The target was the sulfur carrier protein ThiS from Actinomycetes.

Target sequence: MSDTMPDTMPTTVRVNGEERPVTASTTVGDIVHEVTGQNPESGELGLAVALDAAIVPRSRWATTGVHDGAEIEIITAMQGG

Starting minibinder sequence: SPEDEAELEAIEREIRENWSAITPSMKQAIFRQMRELPAEISVRIYKEALEETKGGEDVNVRQEAAVNVMVEKMDKAKAALAQ

Predicted structure:
């Protein structure tokens, strides 16, 4: 018997061309943190993120979920790190 | 205006053809957002982004920096227009 949520198939997304397993509760913010180790307190926040070719503003990262097969692109423009 | 629309189309073509550091998916995201704004605003944002990032020595770094600047400015412009 599968669990009570409809997640019988693993959810995967593609981040910069690389497939990653995710959960139903994974957000864009979670993925950015996992991939980049981003720390807002560092002050080096030159990131742009697109989900399925639609820009996701930083203010919406924590509330924007992902779906199976989502295409996520992350770019950075930080000088010297 | 028709002049601004033509200029925006030229900008999209330049990015599509010559900005190799930017993935096709990110390019599509940028073009979609630019089309959600009046053409004159999108053209202005592009030119401002190029000017603000012209100091970078690495073409790839400049392209990524310009995208970051454009995305931020476009998001702010959309918010301002929506009120």
């Amino acid at each position: 018997m599968s669990d009570t949520m409809p997640d019988t198939m693993p959810t995967t997304v593609r981040v910069n061309g690389e497939e990653r397993p995710v959960t139903a509760s994974t957000t864009v913010g979670d993925i950015v943190h996992e991939v980049t180790g981003q720390n807002p307190e560092s002050g080096e926040l030159g990131l742009a993120v697109a989900l399925d070719a639609a820009i996701v503003p930083r203010s919406r990262w924590a509330t924007t979920g992902v779906h199976d097969g989502a295409e996520i692109e992350i770019i950075t423009a930080m000088q010297g790190g | 205006s028709p002049e601004d629309e033509a200029e925006l189309e030229a900008i999209e073509r330049e990015i599509r053809e010559n900005w190799s550091a930017i993935t096709p998916s990110m390019k599509q995201a940028i073009f979609r957002q630019m089309r959600e704004l009046p053409a004159e605003i999108s053209v202005r944002i592009y030119k401002e982004a190029l000017e603000e990032t012209k100091g970078g020595e690495d073409v790839n770094v400049r392209q990524e920096a310009a995208v970051n600047v454009m995305v931020e400015k476009m998001d702010k412009a959309k918010a301002a227009l929506a009120q």

All structures and binding effects described here were predicted by computation, and none was measured in an experiment.

With A29I and N68L, the binder was predicted to bind far less strongly than its parent, the starting design. In the parent, Ala29 on helix 2 rested against target Ile55, while Asn68 on helix 4 only grazed target Leu47. The variant could not be placed reliably on the target, and neither substitution could be blamed alone.

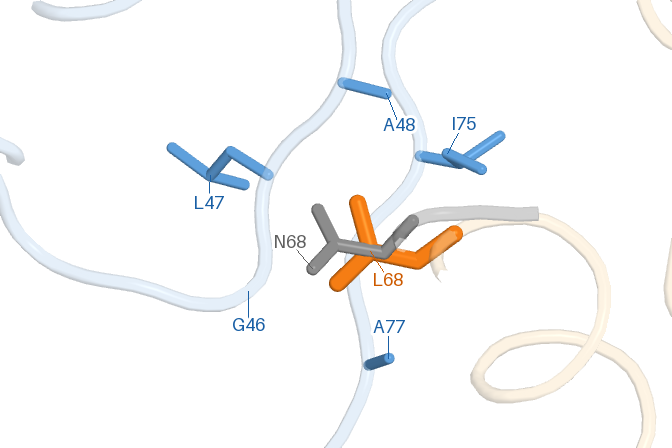
N68L is shown near target Leu47, Ala48 and Ile75, with the old side chain gray, the new one orange and target residues blue. These views use one predicted model apiece and draw its polar contacts as dashes; the description keeps to bonds found in a majority of the models.

When Q33S was introduced, the modelled complex was much weaker. The binder's Gln33, on helix 2, had lain against target Ile55, and with serine no dependable binding arrangement emerged. Being both short and polar, serine may have been a poor cover for this hydrophobic side chain.

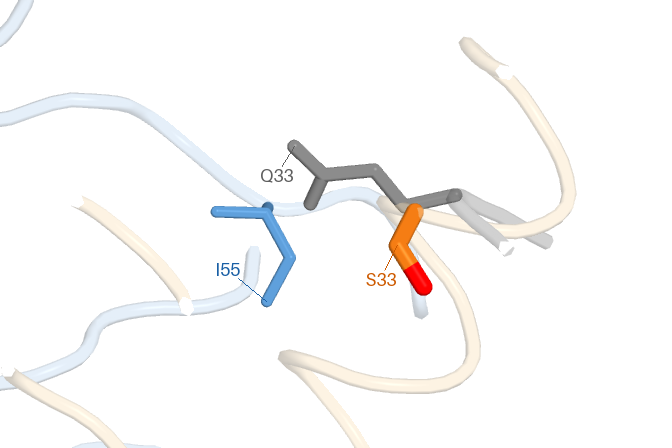
Q33S is shown beside target Ile55, with the variant laid onto the parent's pose.

Predicted engagement of the target by the D75E variant waned. Asp75, on binder helix 4, had touched target Pro57 and formed a salt bridge with target Arg60. Glutamate kept the charge but added a methylene group, so its reach may have suited the site less well, although the variant's placement was too uncertain to tell.

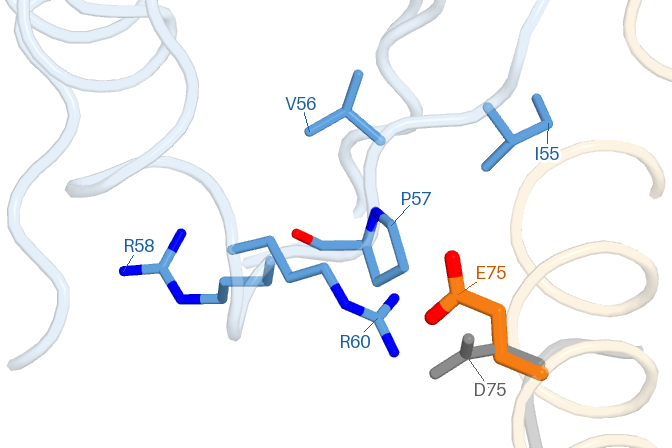
D75E is overlaid on the parent's pose near target Pro57, Arg58 and Arg60.

Against the parent, the variant carrying A29V and A65V lost on predicted affinity. Binder Ala29 had contacted target Ile55, whereas Ala65 on helix 4 had no regular partner. No clear pose was obtained. Valine is bulkier than alanine and less comfortable in a helix, which could have mattered at either position.

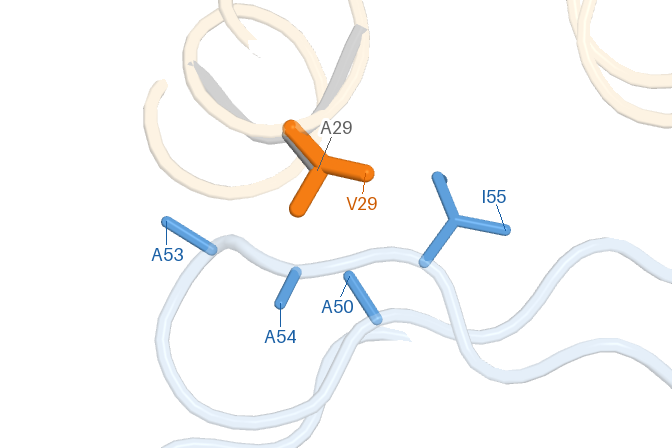
A29V is overlaid on the parent's pose beside target Ala53, Ala54 and Ile55.

With E64W and D75I, both on helix 4, computed binding stayed about level. Binder Glu64 had lain against target Thr76 and Ala77, and tryptophan met Ala77 and Met78 instead. Isoleucine at 75 retained target Pro57 but gave up the salt bridge to Arg60. Elsewhere, binder Thr23 reached target Ala77, and binder Gln33 hydrogen-bonded to the backbone of target Ala53. Gains and losses may have cancelled, and neither substitution was kept.

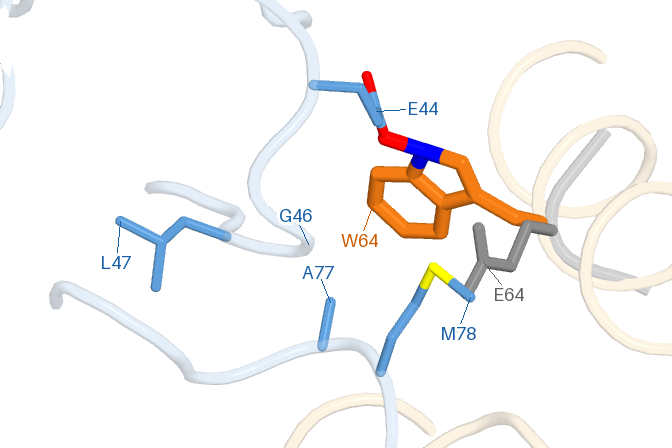
E64W is shown near target Ala77 and Met78, with the parent laid onto the new pose.

Upon substitution with A29P and R32E, the complex was predicted to form far less readily. On the parent's helix 2, Ala29 had touched target Ile55 and Arg32 had hydrogen-bonded to the backbone of target Ala53. The variant found no convincing position. Proline can disrupt a helix, and glutamate cannot replace arginine as a hydrogen-bond donor, so either could have contributed.

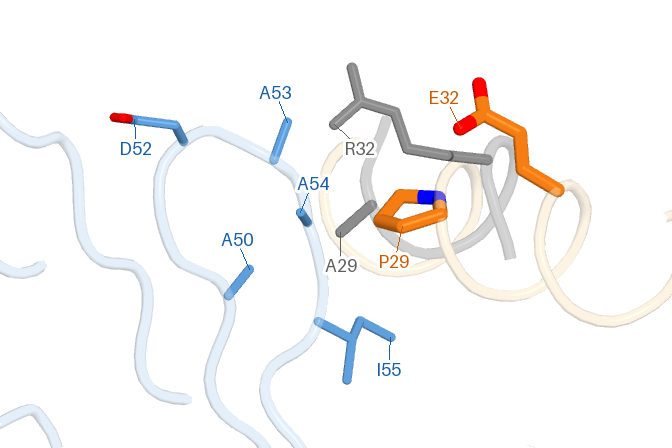
A29P and R32E are shown near target Asp52, Ala53 and Ile55.

Once given I22L and E64L, the binder was expected to bind more strongly. Its loop residue 22 only brushed target Ile75, before and after. Leu64, however, kept glutamate's contacts with target Thr76 and Ala77 and added Gly46, Leu47 and Ile75, suggesting that this largely nonpolar patch preferred a hydrocarbon to a charge. The binder also shifted: its Val67 met target Ile55, its Asn68 hydrogen-bonded to the backbone of target Arg58, and its Asp75 left target Pro57. The two substitutions were not tested apart, and both passed into the new parent.

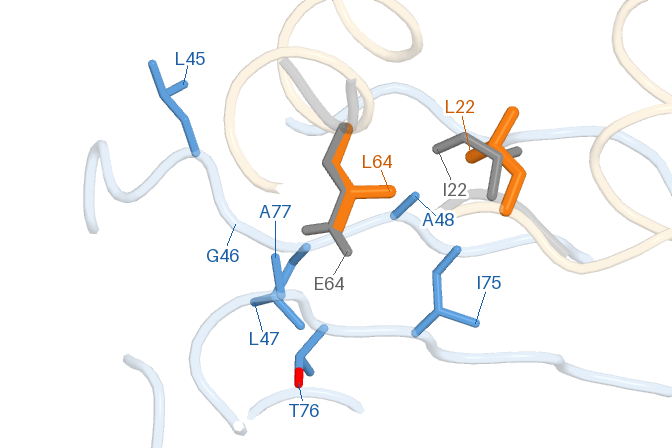
E64L and I22L are shown near target Gly46, Leu47, Ile75, Thr76 and Ala77, with the previous binder laid onto the new pose.

When R32D and V71L were introduced, the predicted complex was far weaker and had no well-defined arrangement. Binder Arg32 had bonded to the backbone of target Ala53, and Val71 on helix 4 had nestled against target Ile55 and Pro57. Charge reversal at one site or crowding at the other could have been responsible.

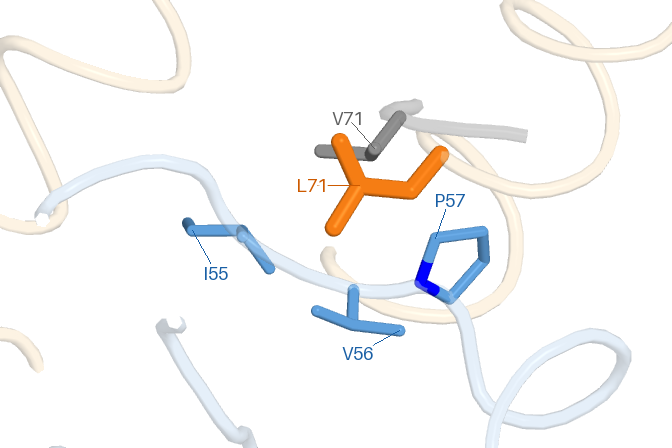
V71L is shown beside target Ile55, Val56 and Pro57.

Modelled engagement by the variant with Q33L and L64V persisted essentially unchanged. Binder Gln33 had only skimmed target Ile55 in this parent, and leucine made no lasting contact. Valine at 64 held target Gly46, Leu47 and Ala77 and traded Ile75 and Thr76 for Ala48. Binder Asp75 regained target Pro57, while binder Asn68 lost its bond to target Arg58. A smaller aliphatic residue at 64 thus seemed tolerable, but the parent was retained.

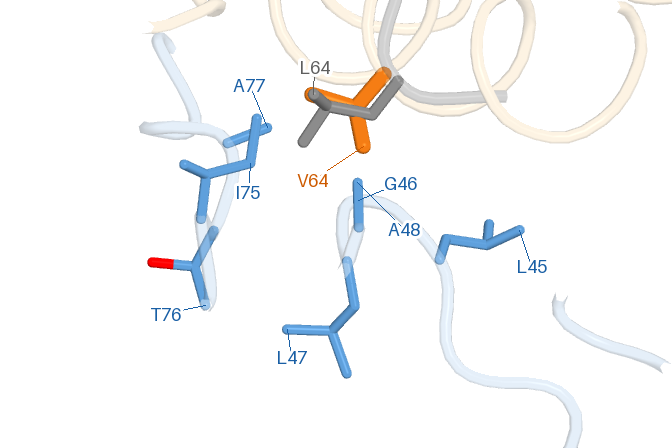
L64V is shown among target Gly46, Leu47, Ala48 and Ala77.

Compared with the parent, the N68F variant roughly tied on computed affinity. Binder Asn68 had hydrogen-bonded to the backbone of target Leu47 and Arg58, whereas phenylalanine leaned on target Leu45, Arg58 and Trp61. Binder Glu72 gained bonds to the target backbone at Arg58 and Ser59, and binder Thr23 met target Ile75, but binder Leu64 lost target Leu47. The exchange appeared to be an even one, and it was not adopted.

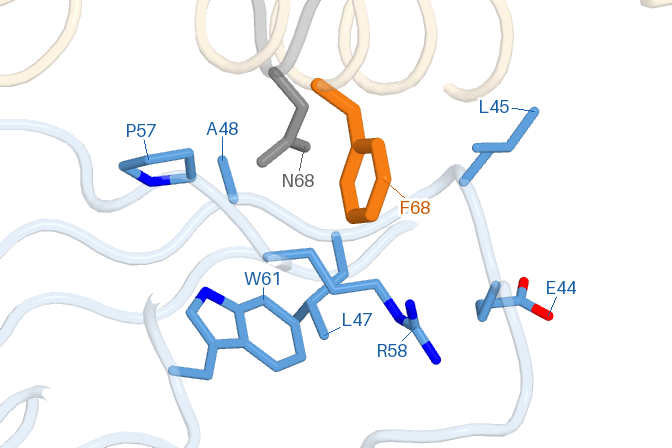
N68F is shown near target Leu45, Leu47, Arg58 and Trp61.

Predicted binding went down with S25E and V71I. Ser25, on binder helix 2, had hydrogen-bonded to target Glu73, and glutamate instead put one negative charge close to another. At binder position 71, isoleucine touched target Ile55 and Pro57 just as valine had. Repulsion was therefore the likelier explanation, though a cost from the larger isoleucine could not be excluded.

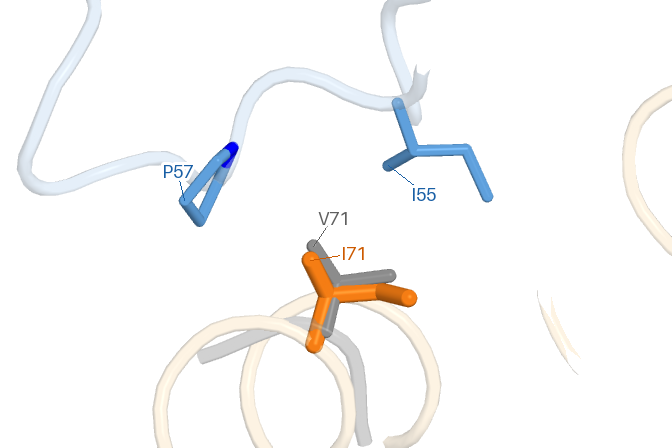
V71I is shown beside target Ile55 and Pro57.

Upon introduction of A29I and N68W, the modelled complex formed much less readily. The parent's Ala29 had sat against target Ile55, and its Asn68 had bonded to the backbone of target Leu47 and Arg58. The variant had no trustworthy pose. Since position 68 had accepted phenylalanine, suspicion fell more on isoleucine at 29, although tryptophan might also have been too large.

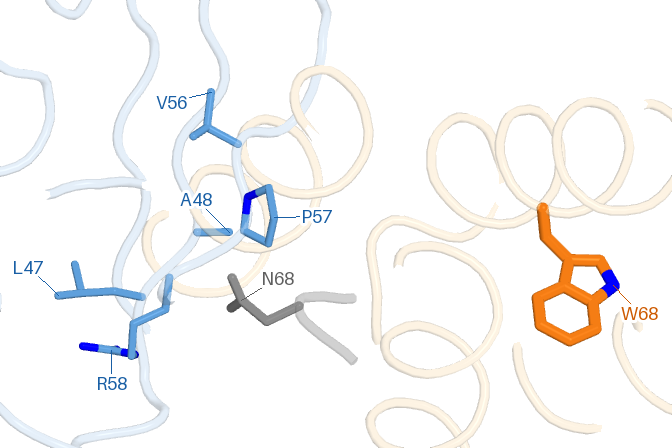
N68W is overlaid on the parent's pose near target Leu47, Pro57 and Arg58.

Edited by R32K, the binder was predicted to hold the target more strongly. Lysine gave up arginine's hydrogen bond to the backbone of target Ala53 and made no persistent contact of its own. On helix 4, binder Glu72 settled against target Ser59 and bonded to the target backbone at Arg58 and Ser59, while binder Asn68 released Arg58. The local contacts did not explain the gain, which may have been indirect. This variant became the parent.

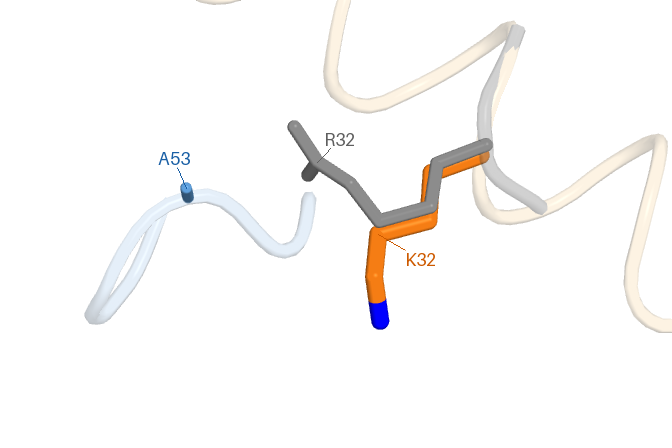
R32K is shown near target Ala53.

When V67F was introduced on helix 4, the computed complex was weaker. Valine had contacted target Ile55, and phenylalanine reached target Ala48 as well, but binder Gln33 lost a hydrogen bond to the backbone of Ile55. The ring may have disturbed the neighboring fit by more than its added contact was worth.

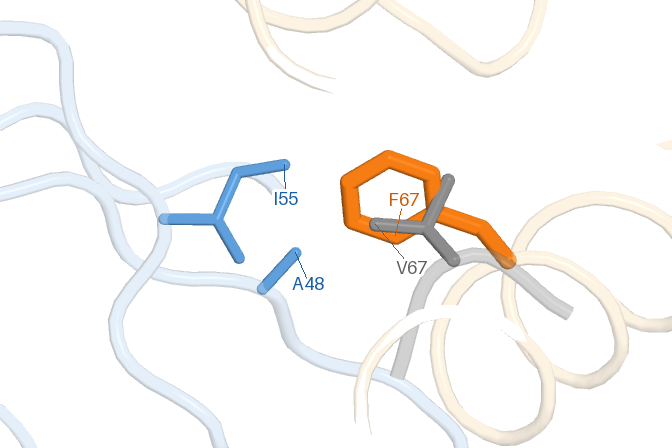
V67F is shown beside target Ala48 and Ile55.

Predicted engagement by the variant bearing M26F and L64W waned sharply. Met26, on binder helix 2, had spread across target Ala48, Val49, Ala50, Glu73 and Ile75, whereas phenylalanine met Ala48, Ile55 and Ile75. Tryptophan at 64 exchanged target Leu47 for Ala48. Binder Thr23 lost both its hydrogen bond and its packing with target Glu73, and binder Val67 left target Ile55. One or both rigid rings may have fitted this surface less well than the flexible chains they replaced.

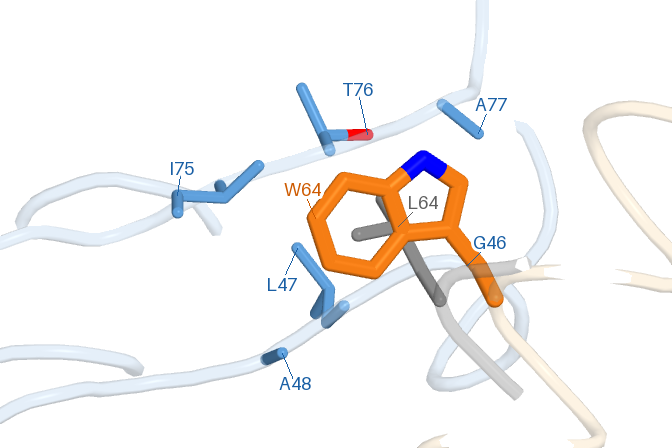
L64W is shown among target Gly46, Ala48, Ile75, Thr76 and Ala77.

Against the parent, the variant combining A29V and I30V on helix 2 lost heavily on predicted affinity. Binder Val29 touched target Ala53 and Ala54 in addition to Ile55, while shortening residue 30 left it almost out of reach of Ile55. Binder Glu72 lost its backbone bonds to target Arg58 and Ser59 and its packing on the serine, and binder Asn68 regained Arg58. Adding bulk at 29 while removing it at 30 may have changed how the helices sat.

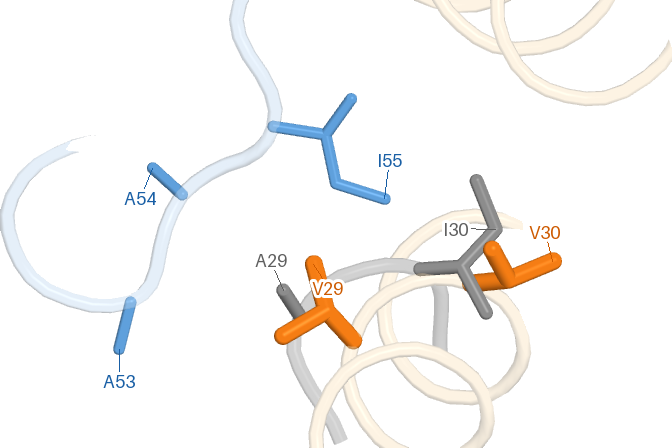
A29V and I30V are shown beside target Ala53, Ala54 and Ile55.

The effect of E72Q was that computed binding went down. Binder Glu72 had lain against target Pro57 and Ser59, hydrogen-bonding to the backbone of Arg58 and Ser59 and to the serine side chain. Glutamine kept only the Pro57 contact. Binder Asp75 also lost its packing with target Pro57 and Arg60, though binder Asn68 recovered its bond to target Arg58. A carboxylate probably suited this spot because backbone NH groups are exposed where a target helix begins.

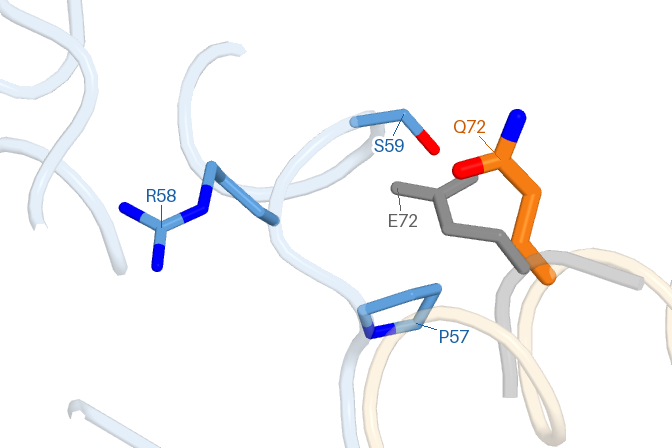
E72Q is shown near target Pro57, Arg58 and Ser59.

With L64K and E72G in place, the complex was expected to form far less readily, and its geometry could not be settled. Lysine put a charge where binder Leu64 had covered the patch around target Leu47 and Ile75. Glycine removed the side chain that bonded to target Arg58 and Ser59, and may also have loosened helix 4. Either change could have been costly.

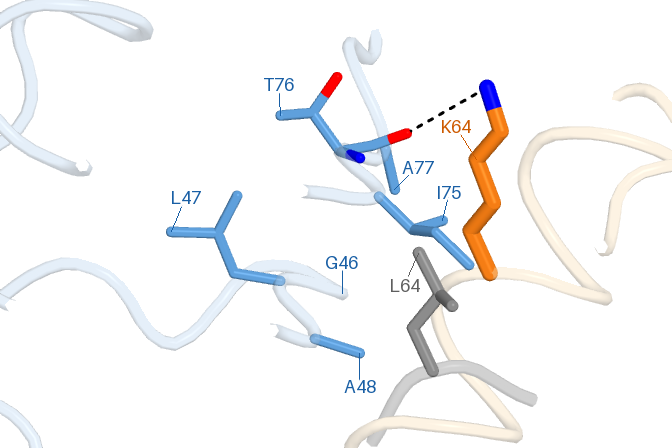
L64K is shown near target Gly46, Leu47, Ile75 and Ala77.

Given I30L and G56I, the binder was predicted to bind more strongly. Its Leu30 lay against target Ile55, as isoleucine had. In a binder loop, Gly56 had lacked any stable contact, whereas Ile56 reached target Leu45. Binder Met26 also gained contact with target Ile55. Wider hydrophobic coverage plausibly explained the improvement, though the credit could not be divided, and both substitutions were kept.

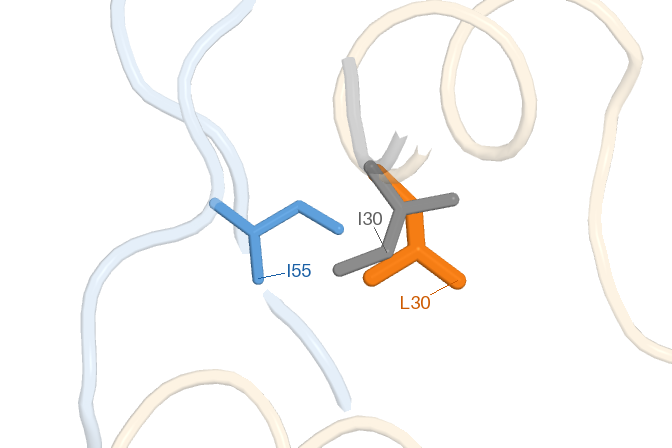
I30L is shown beside target Ile55.

The best design overall carried I22L, I30L, R32K, G56I and E64L. It was predicted to bind far better than the starting design, and its interface was modelled with confidence.

Final minibinder sequence: SPEDEAELEAIEREIRENWSALTPSMKQALFKQMRELPAEISVRIYKEALEETKGIEDVNVRQLAAVNVMVEKMDKAKAALAQ

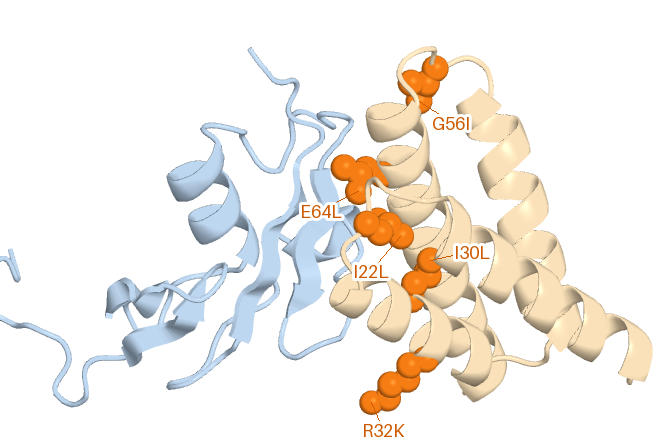
The whole final complex is shown with the target pale blue, the binder pale orange and the side chains that differ from the start as orange spheres.

Taken together, the predictions favored a binder that covered the target's nonpolar surface with modestly sized hydrophobic side chains from helices 2 and 4. Target Ile55 was central, surrounded by binder Met26, Ala29, Leu30, Gln33, Val67 and Val71, with Gln33 also bonding to its backbone. The favored designs kept a flexible methionine at 26 and a small alanine at 29. An aliphatic residue at 64, leucine or valine, suited the patch around target Gly46, Leu47 and Ala77, and binder Ile56 extended the coverage at target Leu45.

Around this core, the predictions favored well-matched polar groups. Binder Thr23 and Ser25 offered hydrogen bonds to target Glu73, binder Glu72 presented a carboxylate to target Ser59, and binder Asp75 paired with target Arg60. Position 68 was more permissive, accepting either asparagine or phenylalanine, and lysine was preferred to arginine at 32 despite having no regular contact.

The clearest changes to avoid, each predicted to weaken binding on its own, were serine at 33, phenylalanine at 67, glutamine at 72 and glutamate at 75. Evidence from paired substitutions was less direct, but it argued against replacing Ala29, enlarging Val71, placing acidic residues at 25 or 32, putting a charge at 64, or installing aromatic rings at 26 and 64 together.